Editing an antibody Fv against FlgB

The target is the flagellar basal body rod protein FlgB from Mesoaciditoga lauensis: MFQGIDLLQSAMGVSSLTNQVIANNIANADTPNFKASYVAAQVQSNPERVEGQVITDTSTSISNDGNNVDINQQMALLAENTIKYETLTLLTSMSFKRYSDVLTNV

Starting heavy (HC) and light (LC) chains, each numbered sequentially: VH: EVQLQQSGTVLARPGTSVKMSCKASGYSFKLAFFHWVKQRPGQGLEWIGSILAGFDATNYKQKFKGKAKLTAVTSASTAYMEVNSLTNEDSAVYYCTRAGLTMRNDYWGQGTLVTVSA VL: DIQMTQTTSSLSASLGDRVTIGCRASQDIGFTLNWYQQKPDGAVRLLIYYVSLLHSGVPSRFSGSGSGTHFSLTISNLEQEDIGTYFCHQFRVLTWTFGSGTKLEIK

Structure prediction before any mutation:
């Protein structure tokens, strides 16, 4: 039986939040004075889980309108986080599946 | 600091087996994939297979099924690979590498040299 | 299987040069491409992940770019410690494949 289900569920929650934050950055790439945010994740112990904190980056400006969104970077980060989420869903499924082929999609 | 320390050089005869180790130190062994990569002299990198620590779930490149066996002992933070029925084609450096959930292989072992000779 | 092709097997350049190493995938792999450096002593390290994201501790003179099936690694202001072999790696599917490598030497 799989142990650490709280770790997987909390990690999926933080990953979902990260996707939302990145999507919001991308949606506001043309919004004057918009500052990109990111999720800072920390692994807690006792119980073992992942917690995320949304942090707004106010230190960088890449356009004359005060917007600091880097579209290419945000798209790469979105791709990375999408893979993370898919991997977490497969790991969660492995704890409850009777079949051995879960790793073929990671 | 995270490190992967692999076992030492092996001199082996054809037809025997070798079991090599990869010990992780630093932070969490859980929720990590350990991959094994073969490099013959003067050649590139070839993926052998992977194991997900804690689940004993493995996946192998087709040519290595039945040839390599991957295991892991979570309490010892150690991954193992055994290669059987050794031939000259198995003479290589074998790397272990760890990837977290995003499949970036951010930690590599120093490699284990295996030499198979009569 | 997804084939990864690095057409240039070795490359010689001078200190301070800008060097570009190419990598092609046999099918669209999205952003699932990493670059690794293997030093002459055999040590391997991650340089670039997901096409363009710089790994922690890697000098900013390294950069990656690409789209679809064509990818490149660029080293600006080449330094002596950049000697080694550079591999691209696809992980779009779990049957991983690496490019054959591009060996970089300093004149």
């Amino acid at each position: 039986m799989f142990q650490g289900i709280d770790l997987l569920q909390s990690a999926m929650g933080v990953s979902s939040l990260t996707n939302q934050v990145i999507a919001n950055n991308i949606a506001n790439a043309d919004t004057p004075n918009f500052k990109a945010s990111y999720v800072a994740a920390q692994v807690q112990s006792n119980p073992e889980r992942v917690e995320g904190q949304v942090i707004t980056d106010t230190s960088t400006s890449i356009s004359n309108d005060g917007n600091n969104v880097d579209i290419n970077q945000q798209m790469a980060l979105l791709a990375e986080n999408t893979i993370k989420y898919e991997t977490l869903t497969l790991l969660t499924s492995m704890s409850f599946k009777r079949y051995s082929d879960v790793l073929t999609n990671v | 600091e995270v490190q992967l320390q692999q076992s030492g050089t092996v001199l082996a005869r054809p037809g025997t087996s070798v079991k090599m180790s990869c010990k992780a130190s630093g932070y969490s062994f859980k929720l990590a994939f350990f991959h094994w990569v073969k490099q013959r002299p003067g050649q590139g990198l070839e993926w052998i297979g992977s194991i997900l620590a804690g689940f004993d779930a493995t996946n192998y490149k087709q040519k290595f099924k039945g040839k390599a066996k991957l295991t892991a002992v979570t309490s010892a933070s150690t991954a193992y690979m055994e290669v059987n029925s050794l031939t000259n084609e198995d003479s290589a450096v074998y790397y272990c590498t760890r990837a977290g959930l995003t499949m970036r292989n951010d930690y590599w072992g120093q490699g284990t040299l295996v030499t198979v000779s009569a | 299987d997804i084939q990864m092709t690095q057409t240039t097997s070795s490359l010689s350049a001078s200190l301070g040069d800008r060097v570009t190493i190419g990598c092609r995938a046999s099918q669209d792999i999205g952003f699932t491409l990493n670059w690794y450096q293997q030093k002459p002593d055999g040590a391997v390290r991650l340089l670039i992940y997901y096409v363009s994201l710089l790994h922690s501790g890697v000098p900013s003179r390294f950069s990656g770019s690409g789209s679809g099936t064509h990818f490149s690694l660029t080293i600006s202001n080449l330094e002596q410690e950049d000697i080694g072999t550079y591999f691209c790696h696809q992980f779009r599917v779990l049957t991983w494949t690496f490019g054959s490598g591009t060996k970089l030497e300093i004149k």

All structures and binding changes here are computed predictions, not measurements.

1. Does changing HC threonine 58 to tyrosine and LC tyrosine 50 to serine improve complementarity with the target? Prediction: Yes, binding improves. The starting design has no reliable pose. Now HC Tyr58 in CDR-H2 rests against target Arg98, and LC Ser50 in CDR-L2 against target Ala76. Either edit could be responsible. This variant becomes the template for further edits.

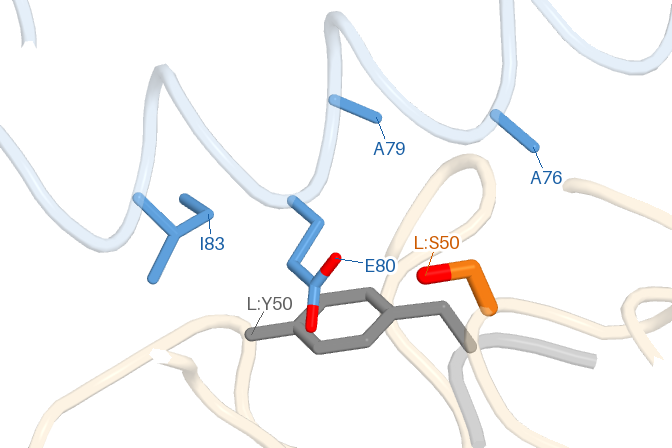
LC tyrosine 50 to serine near target Ala76, Glu80 and Ile83, with the old side chain gray, the new one orange and target residues blue. Only one of the repeated predictions is pictured each time, with dashes for its possible hydrogen bonds; the text follows the consensus of the predictions, so the two can differ.

2. Tell me whether binding is affected by HC leucine 52 to glutamine, methionine 103 to phenylalanine and arginine 104 to alanine, plus LC arginine 92 to lysine. Prediction: It seems so: binding weakens. No convincing pose emerges. In the template, HC Leu52 touches target Leu91, HC Met103 in CDR-H3 covers target Glu80, Ile83 and Lys84, and the HC and LC arginines form salt bridges with target Glu80 and Glu86, respectively. The template stays.

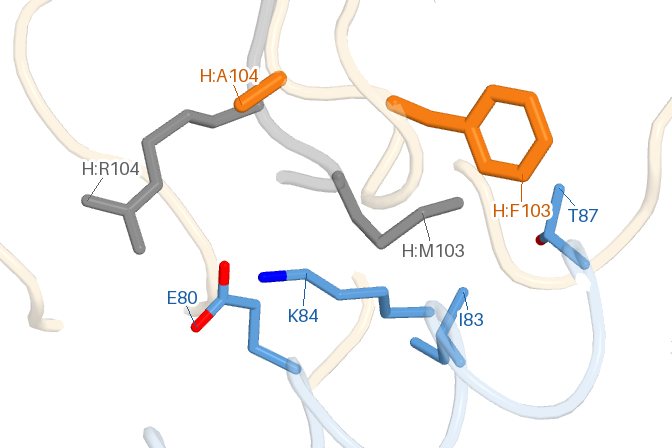
HC methionine 103 to phenylalanine and arginine 104 to alanine, near target Glu80, Ile83 and Lys84.

3. Does the binder bind better with HC leucine 52 to alanine and alanine 57 to leucine? Prediction: No, worse. Within CDR-H2, Leu57 adds contact with target Met94, but Ala52 hardly reaches target Leu91. HC Tyr58 also leaves target Arg98, and HC Leu101 loses a backbone hydrogen bond. New packing elsewhere apparently cannot compensate, and both edits are dropped.

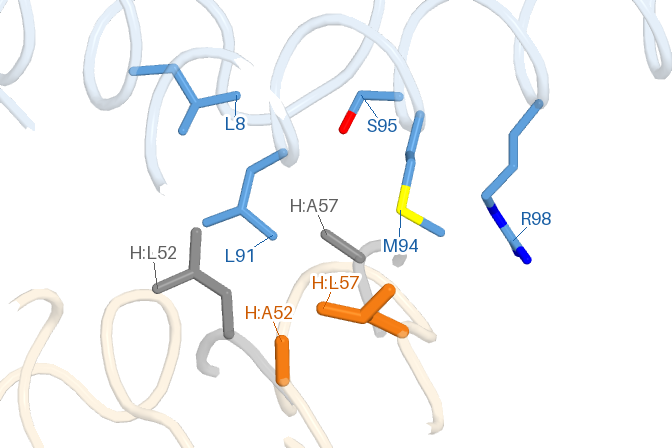
HC leucine 52 to alanine and alanine 57 to leucine, near target Leu91 and Met94.

4. Would LC serine 52 to isoleucine hurt the binder's grip? Prediction: No, it would improve it. Serine makes no lasting contact from this CDR-L2 position, whereas isoleucine lies against target Asn72 and Ala76. The larger, nonpolar side chain probably covers helix surface that serine cannot reach. It joins the template.

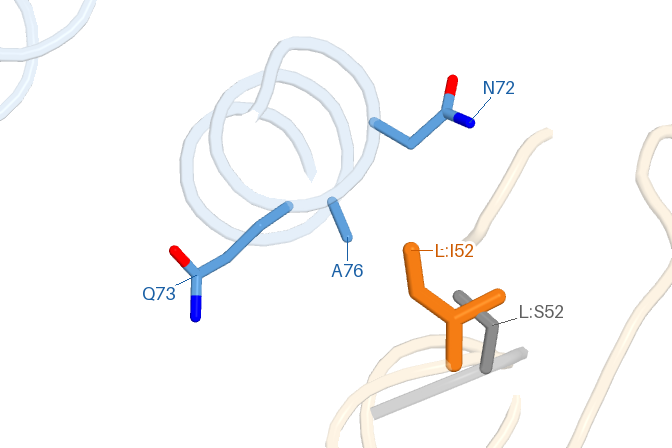
LC serine 52 to isoleucine, near target Asn72, Gln73 and Ala76.

5. How would you describe the impact of LC threonine 32 to isoleucine and serine 50 to tyrosine? Prediction: Negligible, most likely. Position 32 in CDR-L1 touches target Ile83 either way, while Tyr50 trades target Ala76 for Ala79, Glu80 and Ile83. The pose moves: HC Leu101 gains contacts, but HC Lys30 loses its salt bridge to target Glu48. These may cancel out, and the template is unchanged.

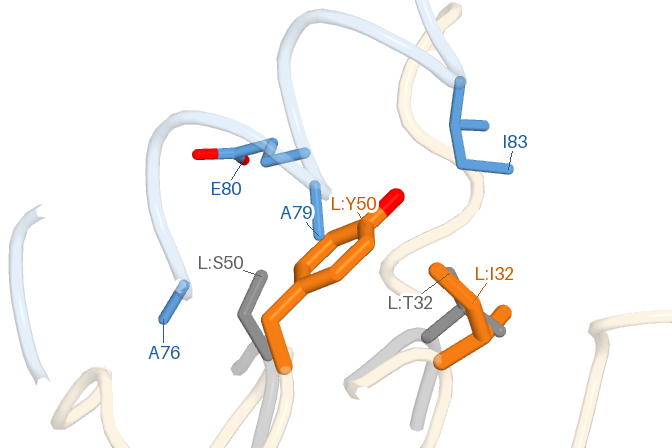
LC threonine 32 to isoleucine and serine 50 to tyrosine, near target Ala79, Glu80 and Ile83.

6. Does complementarity improve with HC phenylalanine 33 to leucine, plus LC serine 50 to glycine, leucine 53 to valine and leucine 94 to valine? Prediction: No, binding worsens greatly. Every side chain shrinks and keeps only glancing contact. HC Phe33 in CDR-H1 had covered target Thr87, Leu88 and Leu91; LC Leu53, target Gln73, Ala76 and Leu77; and LC Leu94, target Thr87 and Leu90. Lost packing is the likely cause, and the variant is discarded.

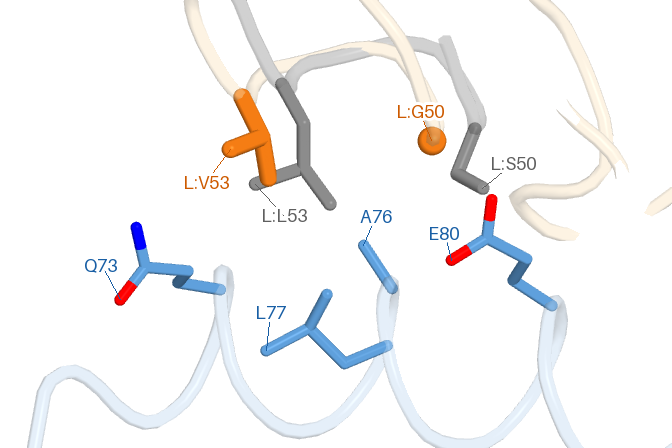
LC serine 50 to glycine and leucine 53 to valine, near target Gln73, Ala76 and Leu77.

7. Tell me whether binding responds to HC leucine 52 to lysine and arginine 104 to isoleucine, plus LC phenylalanine 31 to tyrosine and phenylalanine 91 to asparagine. Prediction: It seems to: binding improves. LC Tyr31 in CDR-L1 keeps target Ala76, adds Met75 and hydrogen-bonds to Asn72, plausibly through its new hydroxyl. HC Lys52 still touches target Leu91. The pose shifts, and the HC Gly54 and Leu101 backbones bond to target Arg98 and Thr87, respectively. These gains may outweigh losing the salt bridge to target Glu80 and most packing at LC 91. All four edits carry forward.

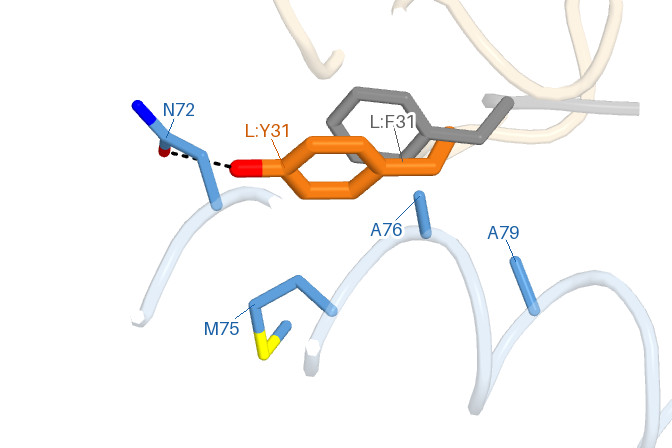
LC phenylalanine 31 to tyrosine, near target Asn72, Met75 and Ala76.

8. Does the binder bind better with HC aspartate 56 to tyrosine? Prediction: No, about the same. This CDR-H2 aspartate only grazes target Arg98, and tyrosine finds no stable partner, so little seems to be at stake. The template keeps aspartate.

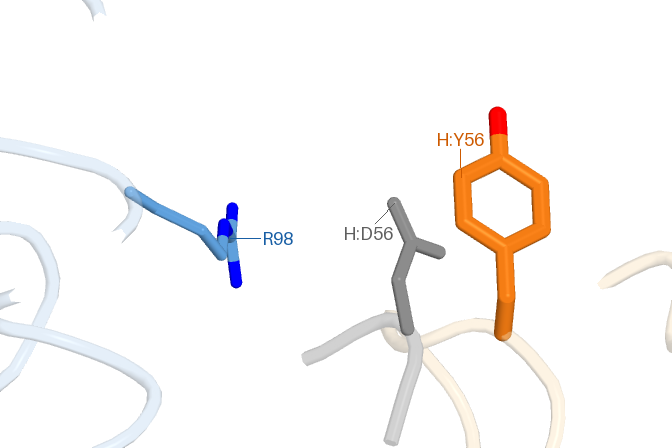
HC aspartate 56 to tyrosine, near target Arg98.

9. Would the grip suffer from HC lysine 52 to tryptophan and aspartate 56 to glutamine, plus LC serine 50 to phenylalanine and isoleucine 52 to glutamine? Prediction: Yes, binding would weaken. LC Phe50 reaches target Ala79, Glu80 and Ile83, and LC Gln52 hydrogen-bonds to target Gln73. However, HC Trp52 exchanges target Leu91 for Met94, and HC Gly54 loses its bond to target Arg98. Disturbing CDR-H2 may cost more than the LC gains. Nothing is kept.

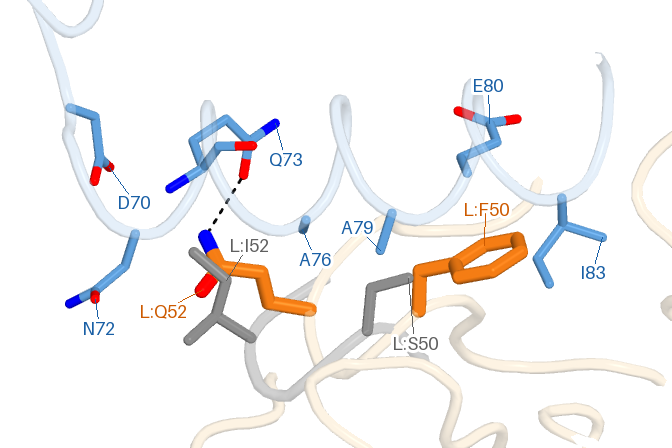
LC serine 50 to phenylalanine and isoleucine 52 to glutamine, near target Gln73, Ala76 and Ile83.

10. What is the impact of HC leucine 101 to tyrosine, plus LC tyrosine 31 to phenylalanine, serine 50 to aspartate and arginine 92 to valine? Prediction: Strongly negative, most likely. The model finds no dependable pose. The edits remove the LC Tyr31 hydroxyl and the CDR-L3 charge that pairs with target Glu86. They also put a ring where HC Leu101 fits against target Lys84, Thr87 and Leu88. Any of these could matter, and the template stands.

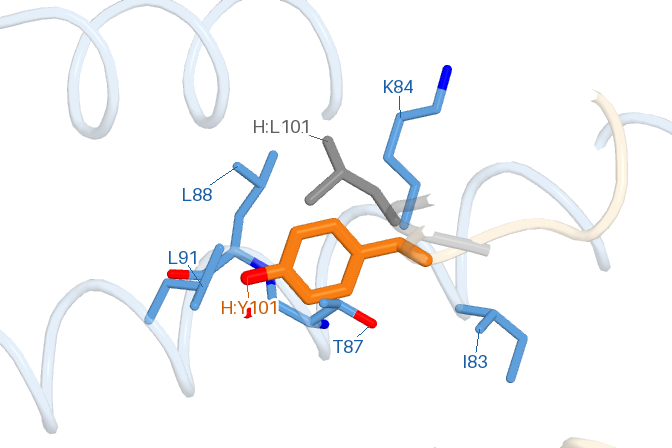
HC leucine 101 to tyrosine, overlaid on the template's pose near target Lys84, Thr87 and Leu88.

11. Does LC tyrosine 31 to threonine improve complementarity? Prediction: No, binding worsens greatly. This edit alone leaves the pose unresolved. Threonine has a hydroxyl too, but is probably too short to bond to target Asn72 or cover Met75 and Ala76 as the ring does. Tyrosine stays.

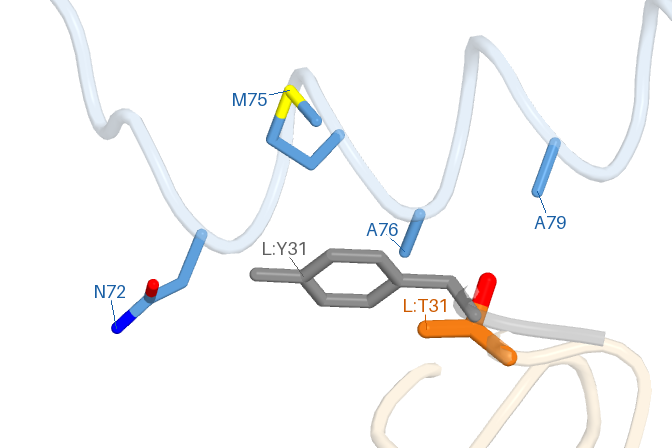
LC tyrosine 31 to threonine, near target Asn72, Met75 and Ala76.

12. Tell me whether binding changes with HC alanine 99 to threonine, plus LC threonine 32 to isoleucine, serine 50 to tyrosine and valine 93 to asparagine. Prediction: It seems to: binding improves. LC Tyr50 keeps target Ala76 while adding Glu80 and Ile83, and LC Ile32 stays on Ile83. HC Lys52 gains target Met94. Neither HC 99 nor LC 93 makes steady contact, before or after. The edits at LC 32 and 50 were neutral together in variant 5, so the newer template or the other two edits may make the difference. All four enter the template.

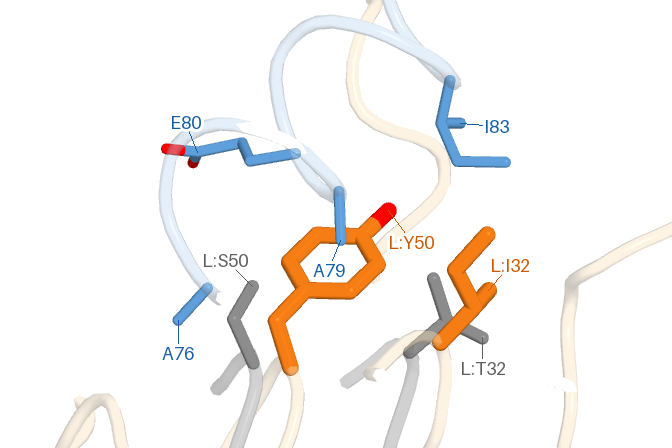
LC threonine 32 to isoleucine and serine 50 to tyrosine, near target Ala76, Glu80 and Ile83.

13. Does the binder bind better with HC glycine 54 to isoleucine and leucine 101 to threonine, plus LC tyrosine 31 to arginine and arginine 92 to lysine? Prediction: No, far worse. No credible pose remains. In the template these positions hydrogen-bond to target Arg98, Thr87 and Asn72 and form the Glu86 salt bridge. Isoleucine may distort a backbone shape that glycine allows, but no edit can be singled out. None is retained.

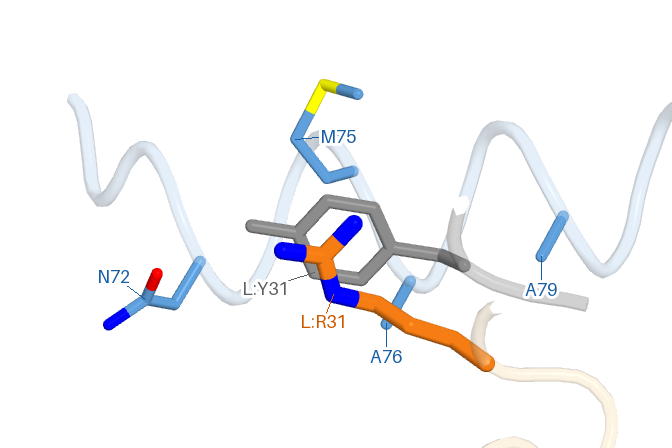
LC tyrosine 31 to arginine, near target Asn72, Met75 and Ala76.

14. Would HC phenylalanine 33 to leucine, leucine 101 to phenylalanine and threonine 102 to tyrosine, plus LC arginine 92 to tyrosine, hurt the grip? Prediction: Yes, binding would weaken greatly. The pose becomes uncertain. Two new rings may crowd CDR-H3 against target Glu80, Lys84 and Leu88, while the ring on target Leu91 and the charge facing Glu86 disappear. The template holds.

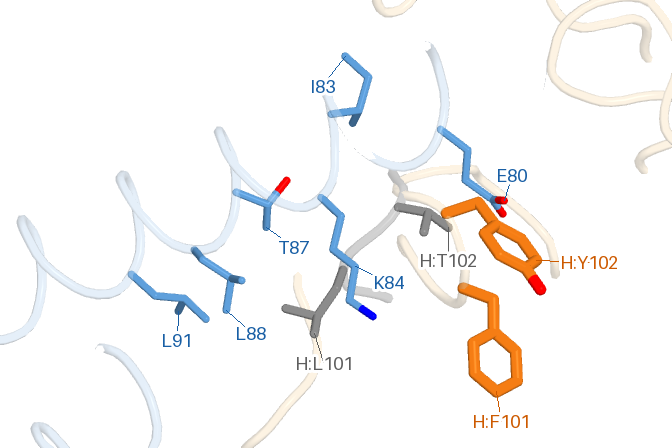
HC leucine 101 to phenylalanine and threonine 102 to tyrosine, overlaid on the template's pose near target Glu80, Lys84 and Leu88.

15. How would you describe the impact of HC isoleucine 104 to lysine and LC threonine 95 to lysine? Prediction: Negative, most likely. Like isoleucine, HC Lys104 only brushes target Glu80, and LC 95 makes no steady contact with either side chain. Its CDR-L3 neighbors gain contacts with target Glu86, but HC Met103 leaves target Ile83 and Thr87, so the cost may be indirect. Both edits are dropped.

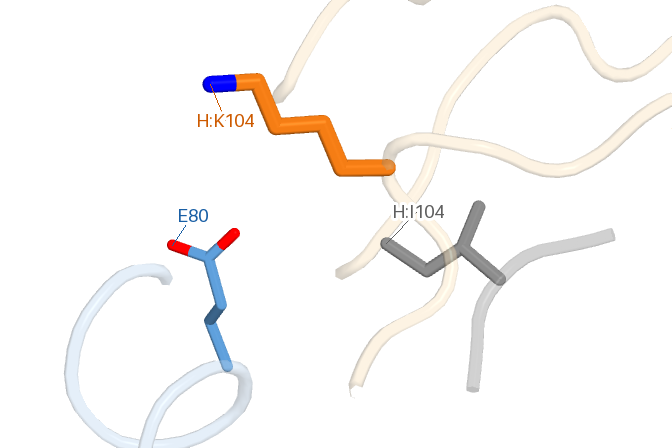
HC isoleucine 104 to lysine near target Glu80, with the template overlaid on the variant's pose.

16. Does complementarity improve with HC serine 28 to threonine and isoleucine 104 to lysine? Prediction: No, binding is essentially unchanged. Position 28 in CDR-H1 has no steady partner either way, and Lys104 again forms no salt bridge with target Glu80. This suggests that LC Lys95 contributed to the previous variant's setback. The template stays.

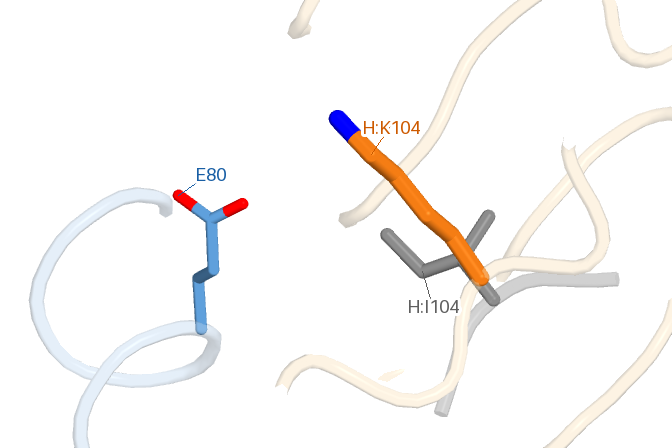
HC isoleucine 104 to lysine, near target Glu80.

Variant 12 is the best overall, predicted to bind far better than the start, with moderate confidence in its interface. Its sequence is: VH: EVQLQQSGTVLARPGTSVKMSCKASGYSFKLAFFHWVKQRPGQGLEWIGSIKAGFDAYNYKQKFKGKAKLTAVTSASTAYMEVNSLTNEDSAVYYCTRTGLTMINDYWGQGTLVTVSA VL: DIQMTQTTSSLSASLGDRVTIGCRASQDIGYILNWYQQKPDGAVRLLIYYVILLHSGVPSRFSGSGSGTHFSLTISNLEQEDIGTYFCHQNRNLTWTFGSGTKLEIK

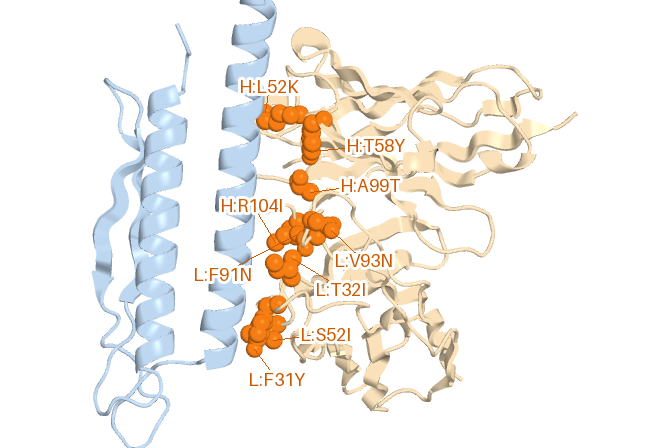
The final complex, with the target pale blue, the binder pale orange and side chains that differ from the start as orange spheres.

The predictions favor covering the target's helical surface from Asn72 to Arg98. At the Asn72 end, single edits give the clearest evidence: LC 31 favors tyrosine, with a ring for packing and a hydroxyl for bonding, and LC 52 favors isoleucine over serine. LC Leu53 covers target Ala76 and Leu77, while LC Ile32 and Tyr50 meet target Ile83, although tyrosine's value seems to depend on context.

Farther along, the favored design keeps LC Arg92 opposite target Glu86, nonpolar HC Leu101 and Met103 around target Ile83 to Leu88, and HC Phe33 on target Thr87 and Leu91. In CDR-H2, Lys52, Phe55 and Tyr58 lay long or aromatic side chains over target Leu90, Leu91 and Met94, and the Gly54 backbone bonds to target Arg98. Support for these choices comes from contacts and combined edits, so it is less direct.

The predictions argue against shortening LC Tyr31 and, more tentatively, against shrinking the hydrophobic contacts, adding rings to CDR-H3 or replacing LC Arg92 or HC Leu101. A positive charge at HC 104 appears dispensable.